# Variants of a nanobody against a bacterial monooxygenase

A phenylalanine on a strand of the target, a bacterial monooxygenase, stands out in a site built mostly from helices and loops. None of the binders here has been made or assayed, and all structures and binding effects are computed.

Target: MTEGPTLLIFDFPARPPGGPEQVAALRALAKDIAAEPGLLWKIWTESAEEKRAGGVYLFRSRAAAEAYHARHAARLAKAGITEIEATYRDVNETLSRVTRAPLG

Starting nanobody: AVQLQASGGGFVQPGGSLRLSCAASGFTDSLVATGWFRQAPGKEREFVSAISMLYGMSQYADSVKGRFTISRDNSKNTVYLQMNSLRAEDTATYYCAALSDSEGSIYDPNDYNYWGQGTQVTVSS

Modelled complex:
Amino acid sequence: MTEGPTLLIFDFPARPPGGPEQVAALRALAKDIAAEPGLLWKIWTESAEEKRAGGVYLFRSRAAAEAYHARHAARLAKAGITEIEATYRDVNETLSRVTRAPLG
Amino acid sequence: AVQLQASGGGFVQPGGSLRLSCAASGFTDSLVATGWFRQAPGKEREFVSAISMLYGMSQYADSVKGRFTISRDNSKNTVYLQMNSLRAEDTATYYCAALSDSEGSIYDPNDYNYWGQGTQVTVSS
């Protein structure tokens, strides 16, 4: 398996942040995630209606995505979140660039 | 520093209700969770409930699920624990605590950085 960019999609039960203190706490977490080895970017995802939160991440490699997956799942478990749906996808780089995806 | 003041304890008959308050003062913008713990005489301090700032999630010990509700009033920096359907087993000193380490577990009292004085809850006929 070649080491190409890997998309990781997290989805789990949660409520989106409702106020400035919750946004501030998540901003600190976002700074930590921004320093994650191999991460190119994260789009933070949420659904208040479905009571879900998550993210779409682009990693330089599957190995980097897997290391992050283990680390972040443990962090979420400490916050009481244990039912995480995680999906891995390879990236079709040629087609994604045509539609201006930020692949680095 | 953060200071926490727990209040609202009291004496109540089985089946009754109480609402505990945990007022926070000082530099609170680094807090990631506020929790309630309780300690009966001769027992270890145990987790009751917590509300996380990270994802707005509330968690409860199994023994209190469905009877207790934790909530937060952001305008007053105050967390409440509404305790309904109280039982003799709920008798304890209740402590509120605040967690400032994003790597800390909301379930582990040893991970909490700030603690309030306890407030006594007594459930007896």
């Amino acid at each position: 398996m070649t080491e190409g960019p890997t998309l990781l999609i997290f989805d789990f039960p949660a409520r989106p942040p409702g106020g400035p203190e919750q946004v501030a706490a998540l901003r600190a977490l976002a700074k930590d995630i921004a320093a994650e080895p191999g991460l190119l970017w994260k789009i933070w995802t949420e659904s208040a209606e479905e009571k879900r939160a998550g993210g779409v991440y682009l990693f330089r490699s599957r190995a980097a995505a897997e290391a992050y997956h283990a680390r972040h799942a443990a962090r979420l478990a400490k916050a009481g979140i244990t039912e995480i749906e995680a999906t891995y996808r390879d990236v079709n780089e040629t087609l994604s660039r045509v539609t201006r995806a930020p692949l680095g | 520093a953060v200071q926490l003041q727990a209040s609202g304890g009291g004496f109540v008959q089985p089946g009754g209700s109480l609402r505990l308050s945990c007022a926070a003062s000082g530099f609170t913008d680094s807090l990631v969770a506020t929790g309630w713990f309780r300690q009966a005489p001769g027992k270890e301090r145990e987790f009751v409930s917590a509300i996380s700032m990270l994802y707005g999630m509330s968690q409860y010990a199994d023994s209190v699920k469905g009877r207790f509700t934790i909530s937060r009033d952001n305008s007053k920096n105050t967390v409440y624990l509404q305790m309904n359907s109280l039982r003799a087993e709920d008798t304890a000193t209740y402590y509120c605590a605040a967690l400032s380490d994003s790597e800390g577990s909301i379930y582990d009292p040893n991970d909490y950085n700030y603690w309030g004085q306890g407030t006594q809850v007594t459930v007896s006929s």

Numbering is sequential along each chain and follows no antibody scheme. Each mutant is built on and compared with the running best, initially the starting nanobody.

## CDR3 and neighbouring loops at the target helices

Binding after V32F+E103Y+Y107T is predicted to be weaker. Originally, binder V32 grazes target A25, binder Y107 rests on target G80, and binder E103 forms a salt bridge with target R75 near the like-charged D32. The mutant cannot be placed reliably, so contacts cannot single out a cause.

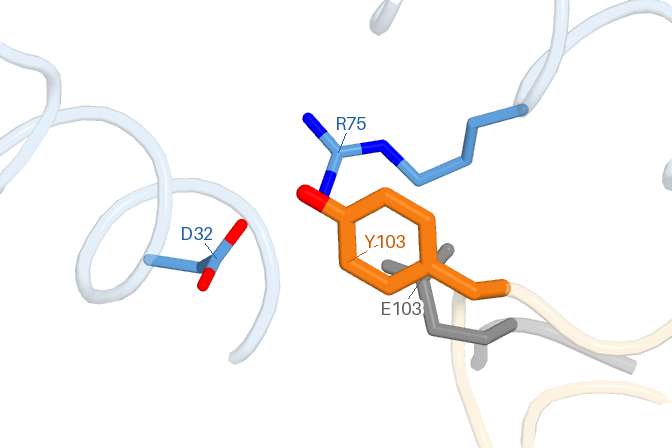
E103Y beside target D32 and R75, with the old side chain gray, the new one orange and target residues blue. These views use one predicted model apiece and draw its polar contacts as dashes; only those that persist from model to model count as bonds in the text.

Provided L54W+E103F is present, the binder's hold is expected to tighten. Binder W54 keeps leucine's contacts with target A25 and L26 and extends to L29, R75, L76 and A79. Binder F103 trades the salt bridge for packing against target R71 and R75, probably also relieving repulsion from D32. Either change could be responsible, and both are carried forward.

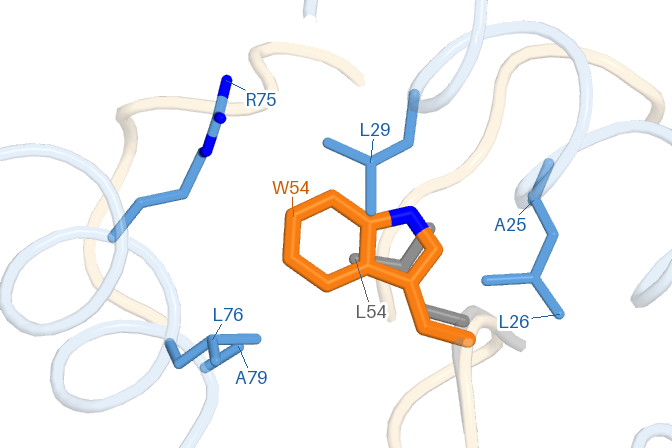
L54W among target A25, L26, L29, R75, L76 and A79.

## The CDR2 tip and its surroundings

In brief, the prediction for S52Y+Y55W is far worse. Binder S52 only brushes target Q22 and A79, whereas binder Y55 nestles among target F12, A14, L26, A53 and I81. Enlarging both may crowd this hydrophobic pocket, though no dependable model of the mutant emerges.

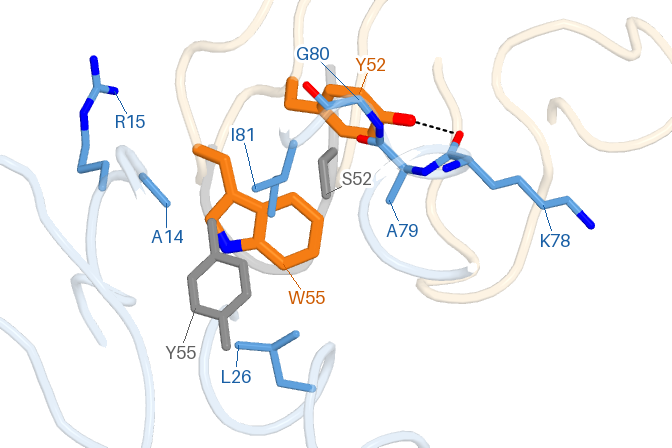
S52Y+Y55W near target A14, R15, L26, A79 and I81.

The summary for W54A+Q59Y is a large predicted setback. Alanine removes the ring spanning the target helices, and tyrosine replaces the binder amide that hydrogen-bonds to the backbone of target G80. Either loss could explain why the mutant finds no settled position.

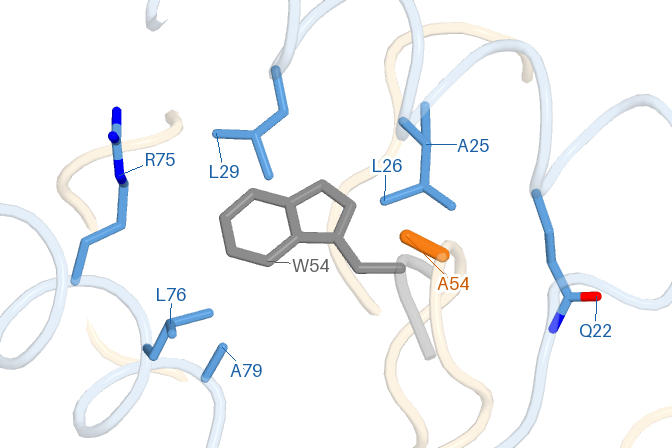
W54A, laid onto the earlier design's pose, with target A25, L26, L29, R75 and L76.

Introduced into this binder, S52N+W54F+Q59Y is a large setback for computed binding. Binder position 54 stays aromatic, yet the placement is again uncertain. Q59Y recurs, which casts suspicion on losing the glutamine beside target G80, but that change is never isolated.

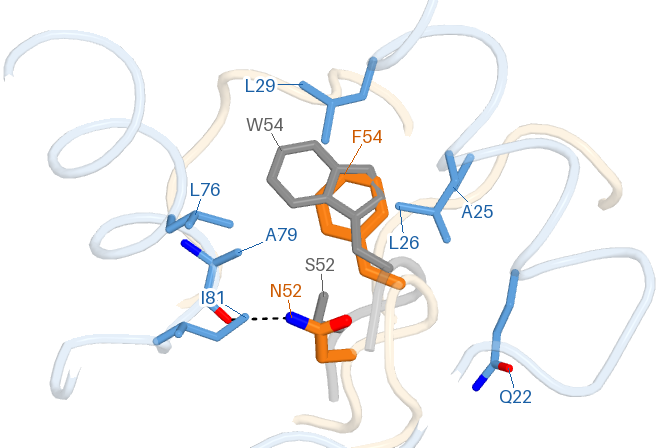
S52N+W54F near target Q22, A25, L26, L29 and A79.

Modelled binding after W54L+S102P is stronger. Binder L54 retreats to target A25 and L26, while binder P102 skims target A25 and A28. Binder Y55 exchanges target L26 and A53 for L76 and A79, and binder F103 gains target D32 but loses its hydrogen bond to K78. The contacts do not clearly explain the gain, though proline may stiffen CDR3. Both changes enter the running best.

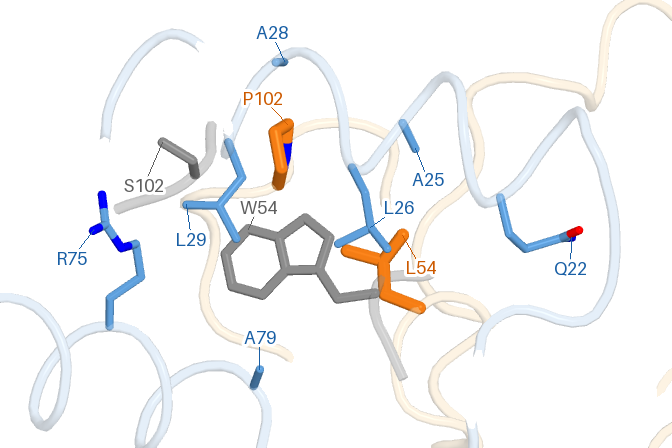
W54L+S102P with target A25, L26, A28, L29 and R75.

## CDR3 along the helical edge

With M53L+F103D present, the hold is predicted to loosen. Binder L53 adds a backbone hydrogen bond to target Q22, and binder D103 regains the salt bridge with target R75 and the hydrogen bond to K78. However, the ring covering target L29, D32 and R75 is gone, and binder Y55 loses target A14. Packing plausibly serves this spot better than an acid near target D32.

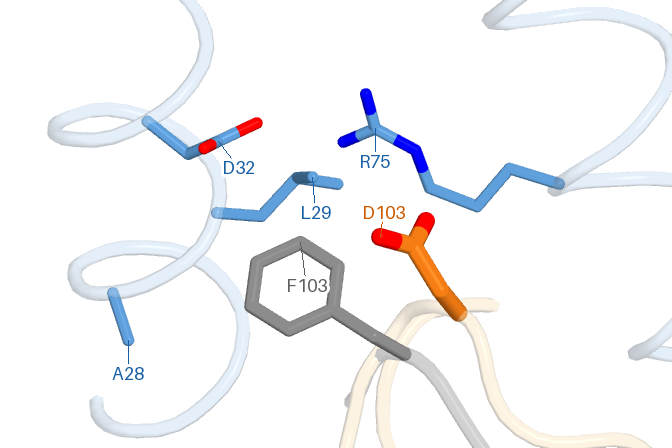
F103D facing target A28, L29, D32 and R75.

Put briefly, F103Q+I106E is computed to be much worse. Glutamine gives up the same ring, while glutamate puts a charge where binder I106 lies against target A79 and pairs backbones with K78. Burying that charge may be costly, but the mutant's geometry is unresolved.

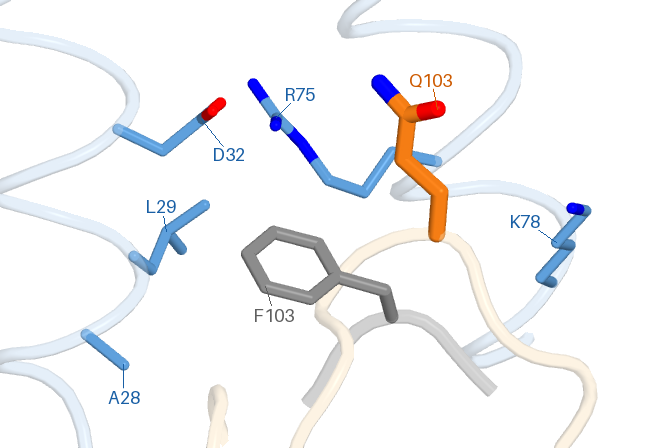
F103Q near target A28, L29, D32, R75 and K78.

For V32M+I106E, the summary is a major predicted setback. Methionine lengthens a binder side chain that just reaches target A25, and no trustworthy complex results. I106E now accompanies a steep loss even with binder F103 intact, suggesting that an acid is ill-suited beside target A79.

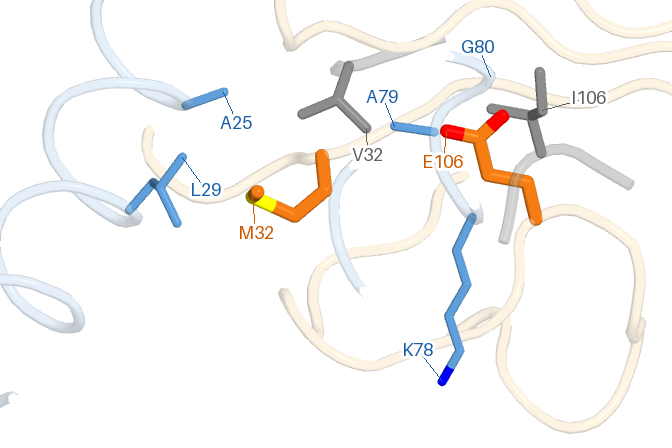
V32M+I106E with target A25, L29, K78, A79 and G80.

In this binder, S105R+I106H is a severe setback for modelled binding. Binder S105 lies against target K78, so arginine there could repel the lysine, while histidine replaces the isoleucine on target A79. The mutant has no reliable placement, and the two effects cannot be separated.

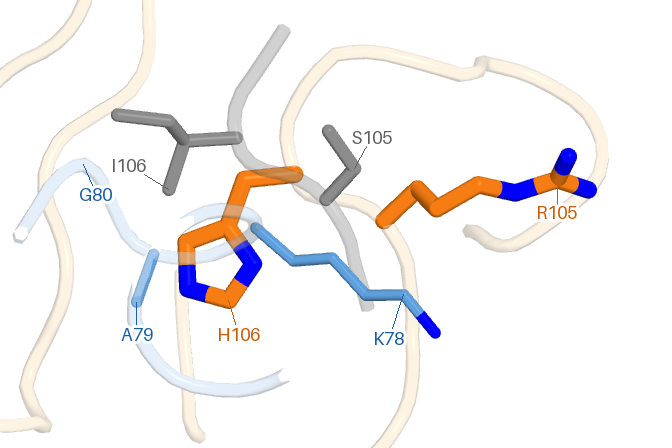
S105R+I106H alongside target K78, A79 and G80.

## CDR2 at the strand pocket

Binding after D29E+Y55R+G56L is expected to be weaker. Binder E29 gains packing with target E21, and binder L56 with target R15. Binder R55 retains target F12, A14 and I81 and the backbone bond to R15, but loses L76 and A79. A charged, flexible chain probably fills this nonpolar pocket less well than tyrosine.

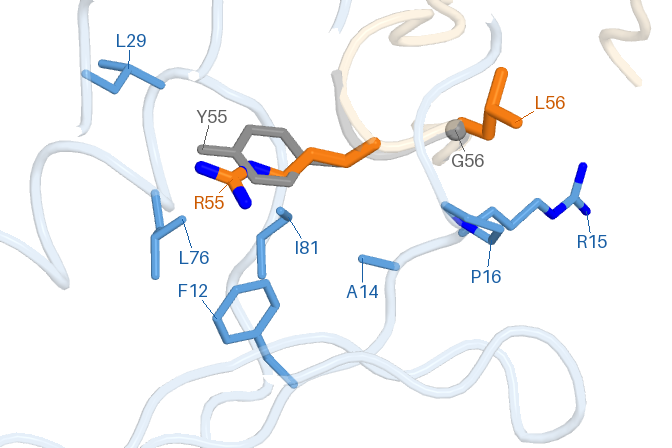
Y55R+G56L among target F12, A14, R15, L76 and I81.

Provided Y55S+G56D+Y107S is present, the modelled hold loosens sharply. The binder loses one ring from the pocket at target F12 and another from target G80, along with a flexible glycine near target R15. Lost packing is a likely cause, although no clear bound arrangement is obtained.

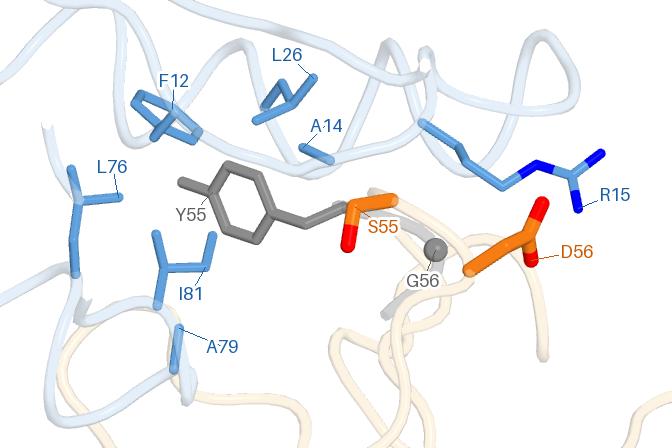
Y55S+G56D, overlaid on the earlier design's pose, with target F12, A14, R15 and I81.

In short, L54R+Y55L is predicted to be far worse. Arginine brings charge to the nonpolar target residues A25 and L26, and leucine offers the pocket less surface than tyrosine. Both may contribute, but the mutant cannot be positioned with confidence.

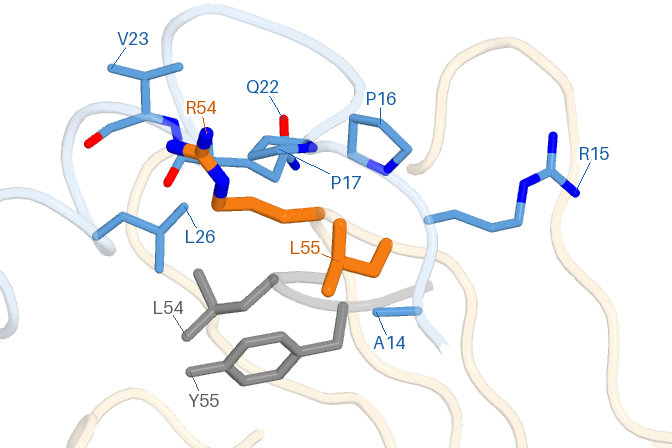
L54R+Y55L, set onto the earlier design's pose, near target A14, R15, Q22 and L26.

## The CDR1 and CDR3 flanks

The summary for S105F+Y107W is a large computed setback. Both changes add bulk where the binder meets target K78 and G80. The resulting model is too uncertain to show contacts, so crowding there is only an inference.

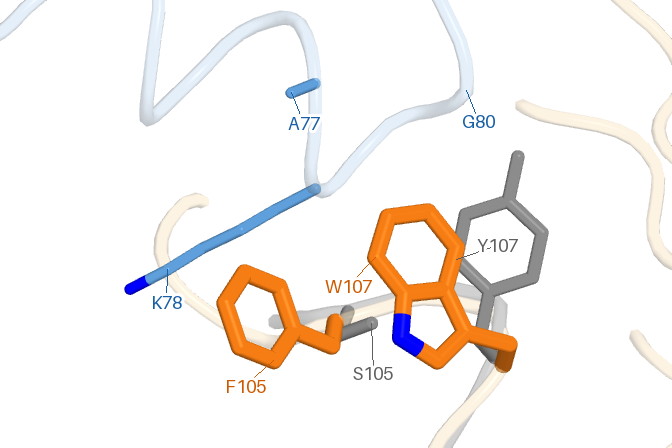
S105F+Y107W beside target A77, K78 and G80.

Introduced here, S30D+Y107F is a setback for predicted binding. Binder F107 still covers target G80, while binder D30 loses serine's faint contact with target A25. These small differences explain little, leaving both the new charge and the missing hydroxyl as possible causes.

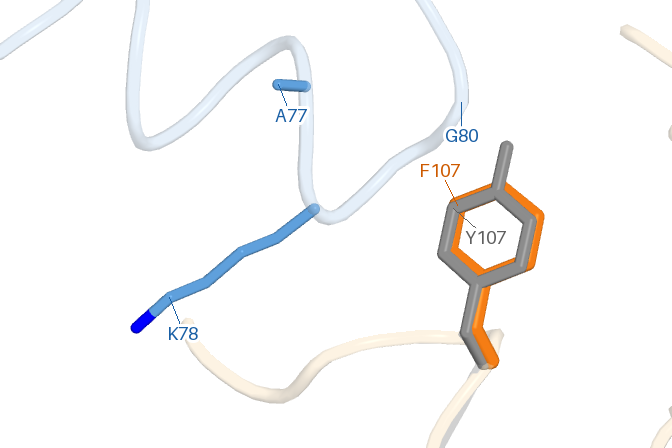
Y107F beside target A77, K78 and G80.

Computed binding after D29H+P102V is stronger. Binder V102 packs against target L29, whereas proline only skims the helix. Binder H29 makes no steady contact but removes an acid near target E21, which binder S30 now touches. Added hydrophobic contact and reduced repulsion may both help, and both changes are kept.

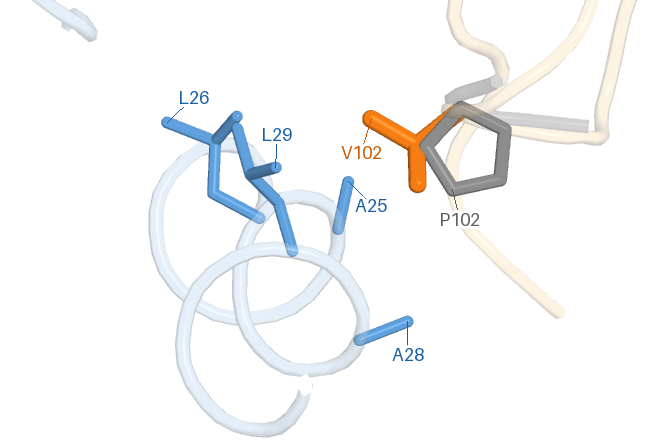
P102V against target A25, L26, A28 and L29.

## CDR2 on the helix face

With S30N+L54D present, the hold is expected to loosen greatly. Binder N30 forfeits serine's hydrogen bond to the target E21 backbone and its packing with E21 and A25. Binder D54 keeps target L26 but loses Q22 and A25, probably because a carboxylate suits this surface poorly. New contacts from binder M53 and Y55 do not compensate.

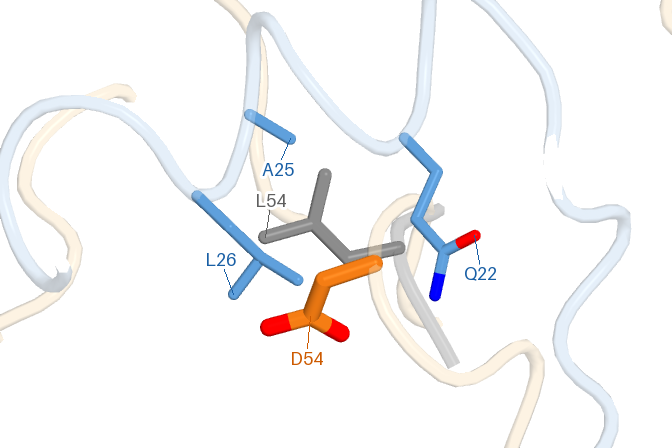
L54D facing target Q22, A25 and L26.

In a word, the prediction for H29D+L54T+I106H is better. Binder T54 keeps target A25 and L26 and adds a backbone hydrogen bond to Q22. Binder H106 preserves isoleucine's contacts with target K78 and A79, and binder D29 stays peripheral. Binder M53 gains target E21 and A25, and binder Y55 gains target L26, although packing of binder S30 on target E21 and the bond from binder Q59 to target G80 are lost. Threonine may let CDR2 sit closer, but no change is isolated. All three are kept.

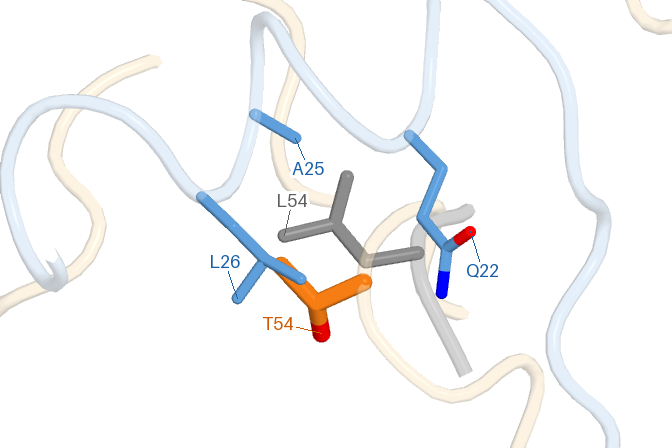
L54T facing target Q22, A25 and L26.

## The whole interface

This last mutant is the overall best, differing from the start by L54T+S102V+E103F+I106H. Its interface is confidently modelled, and its predicted binding is far better than that of the starting nanobody.

Final nanobody: AVQLQASGGGFVQPGGSLRLSCAASGFTDSLVATGWFRQAPGKEREFVSAISMTYGMSQYADSVKGRFTISRDNSKNTVYLQMNSLRAEDTATYYCAALSDVFGSHYDPNDYNYWGQGTQVTVSS

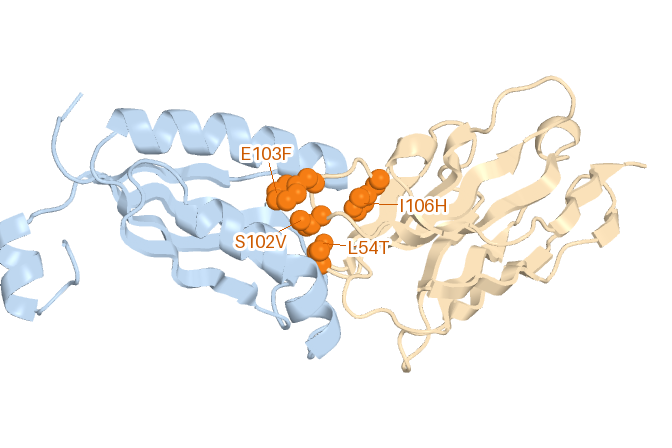
The final complex, with the target pale blue, the binder pale orange and side chains that differ from the start as orange spheres.

In CDR2, the predictions favor tyrosine at binder position 55, filling the pocket around target F12, A14 and I81 and pairing backbones with R15. Binder position 54 suits an uncharged side chain on target A25 and L26. Threonine, leucine and tryptophan all appear there in improved mutants, so bulk seems optional. Binder Q59 is best retained beside target G80.

In CDR3, they favor valine at 102 and phenylalanine at 103, covering target A28 and L29, even at the cost of a salt bridge to R75. Along target K78 to G80, they favor a small serine at binder position 105, isoleucine or histidine at 106, and tyrosine at 107.

They argue against charge at binder position 54, acids at 103 or 106, bulk at 105, and replacing either interface tyrosine. Every mutant combines changes, so each of these preferences remains an inference.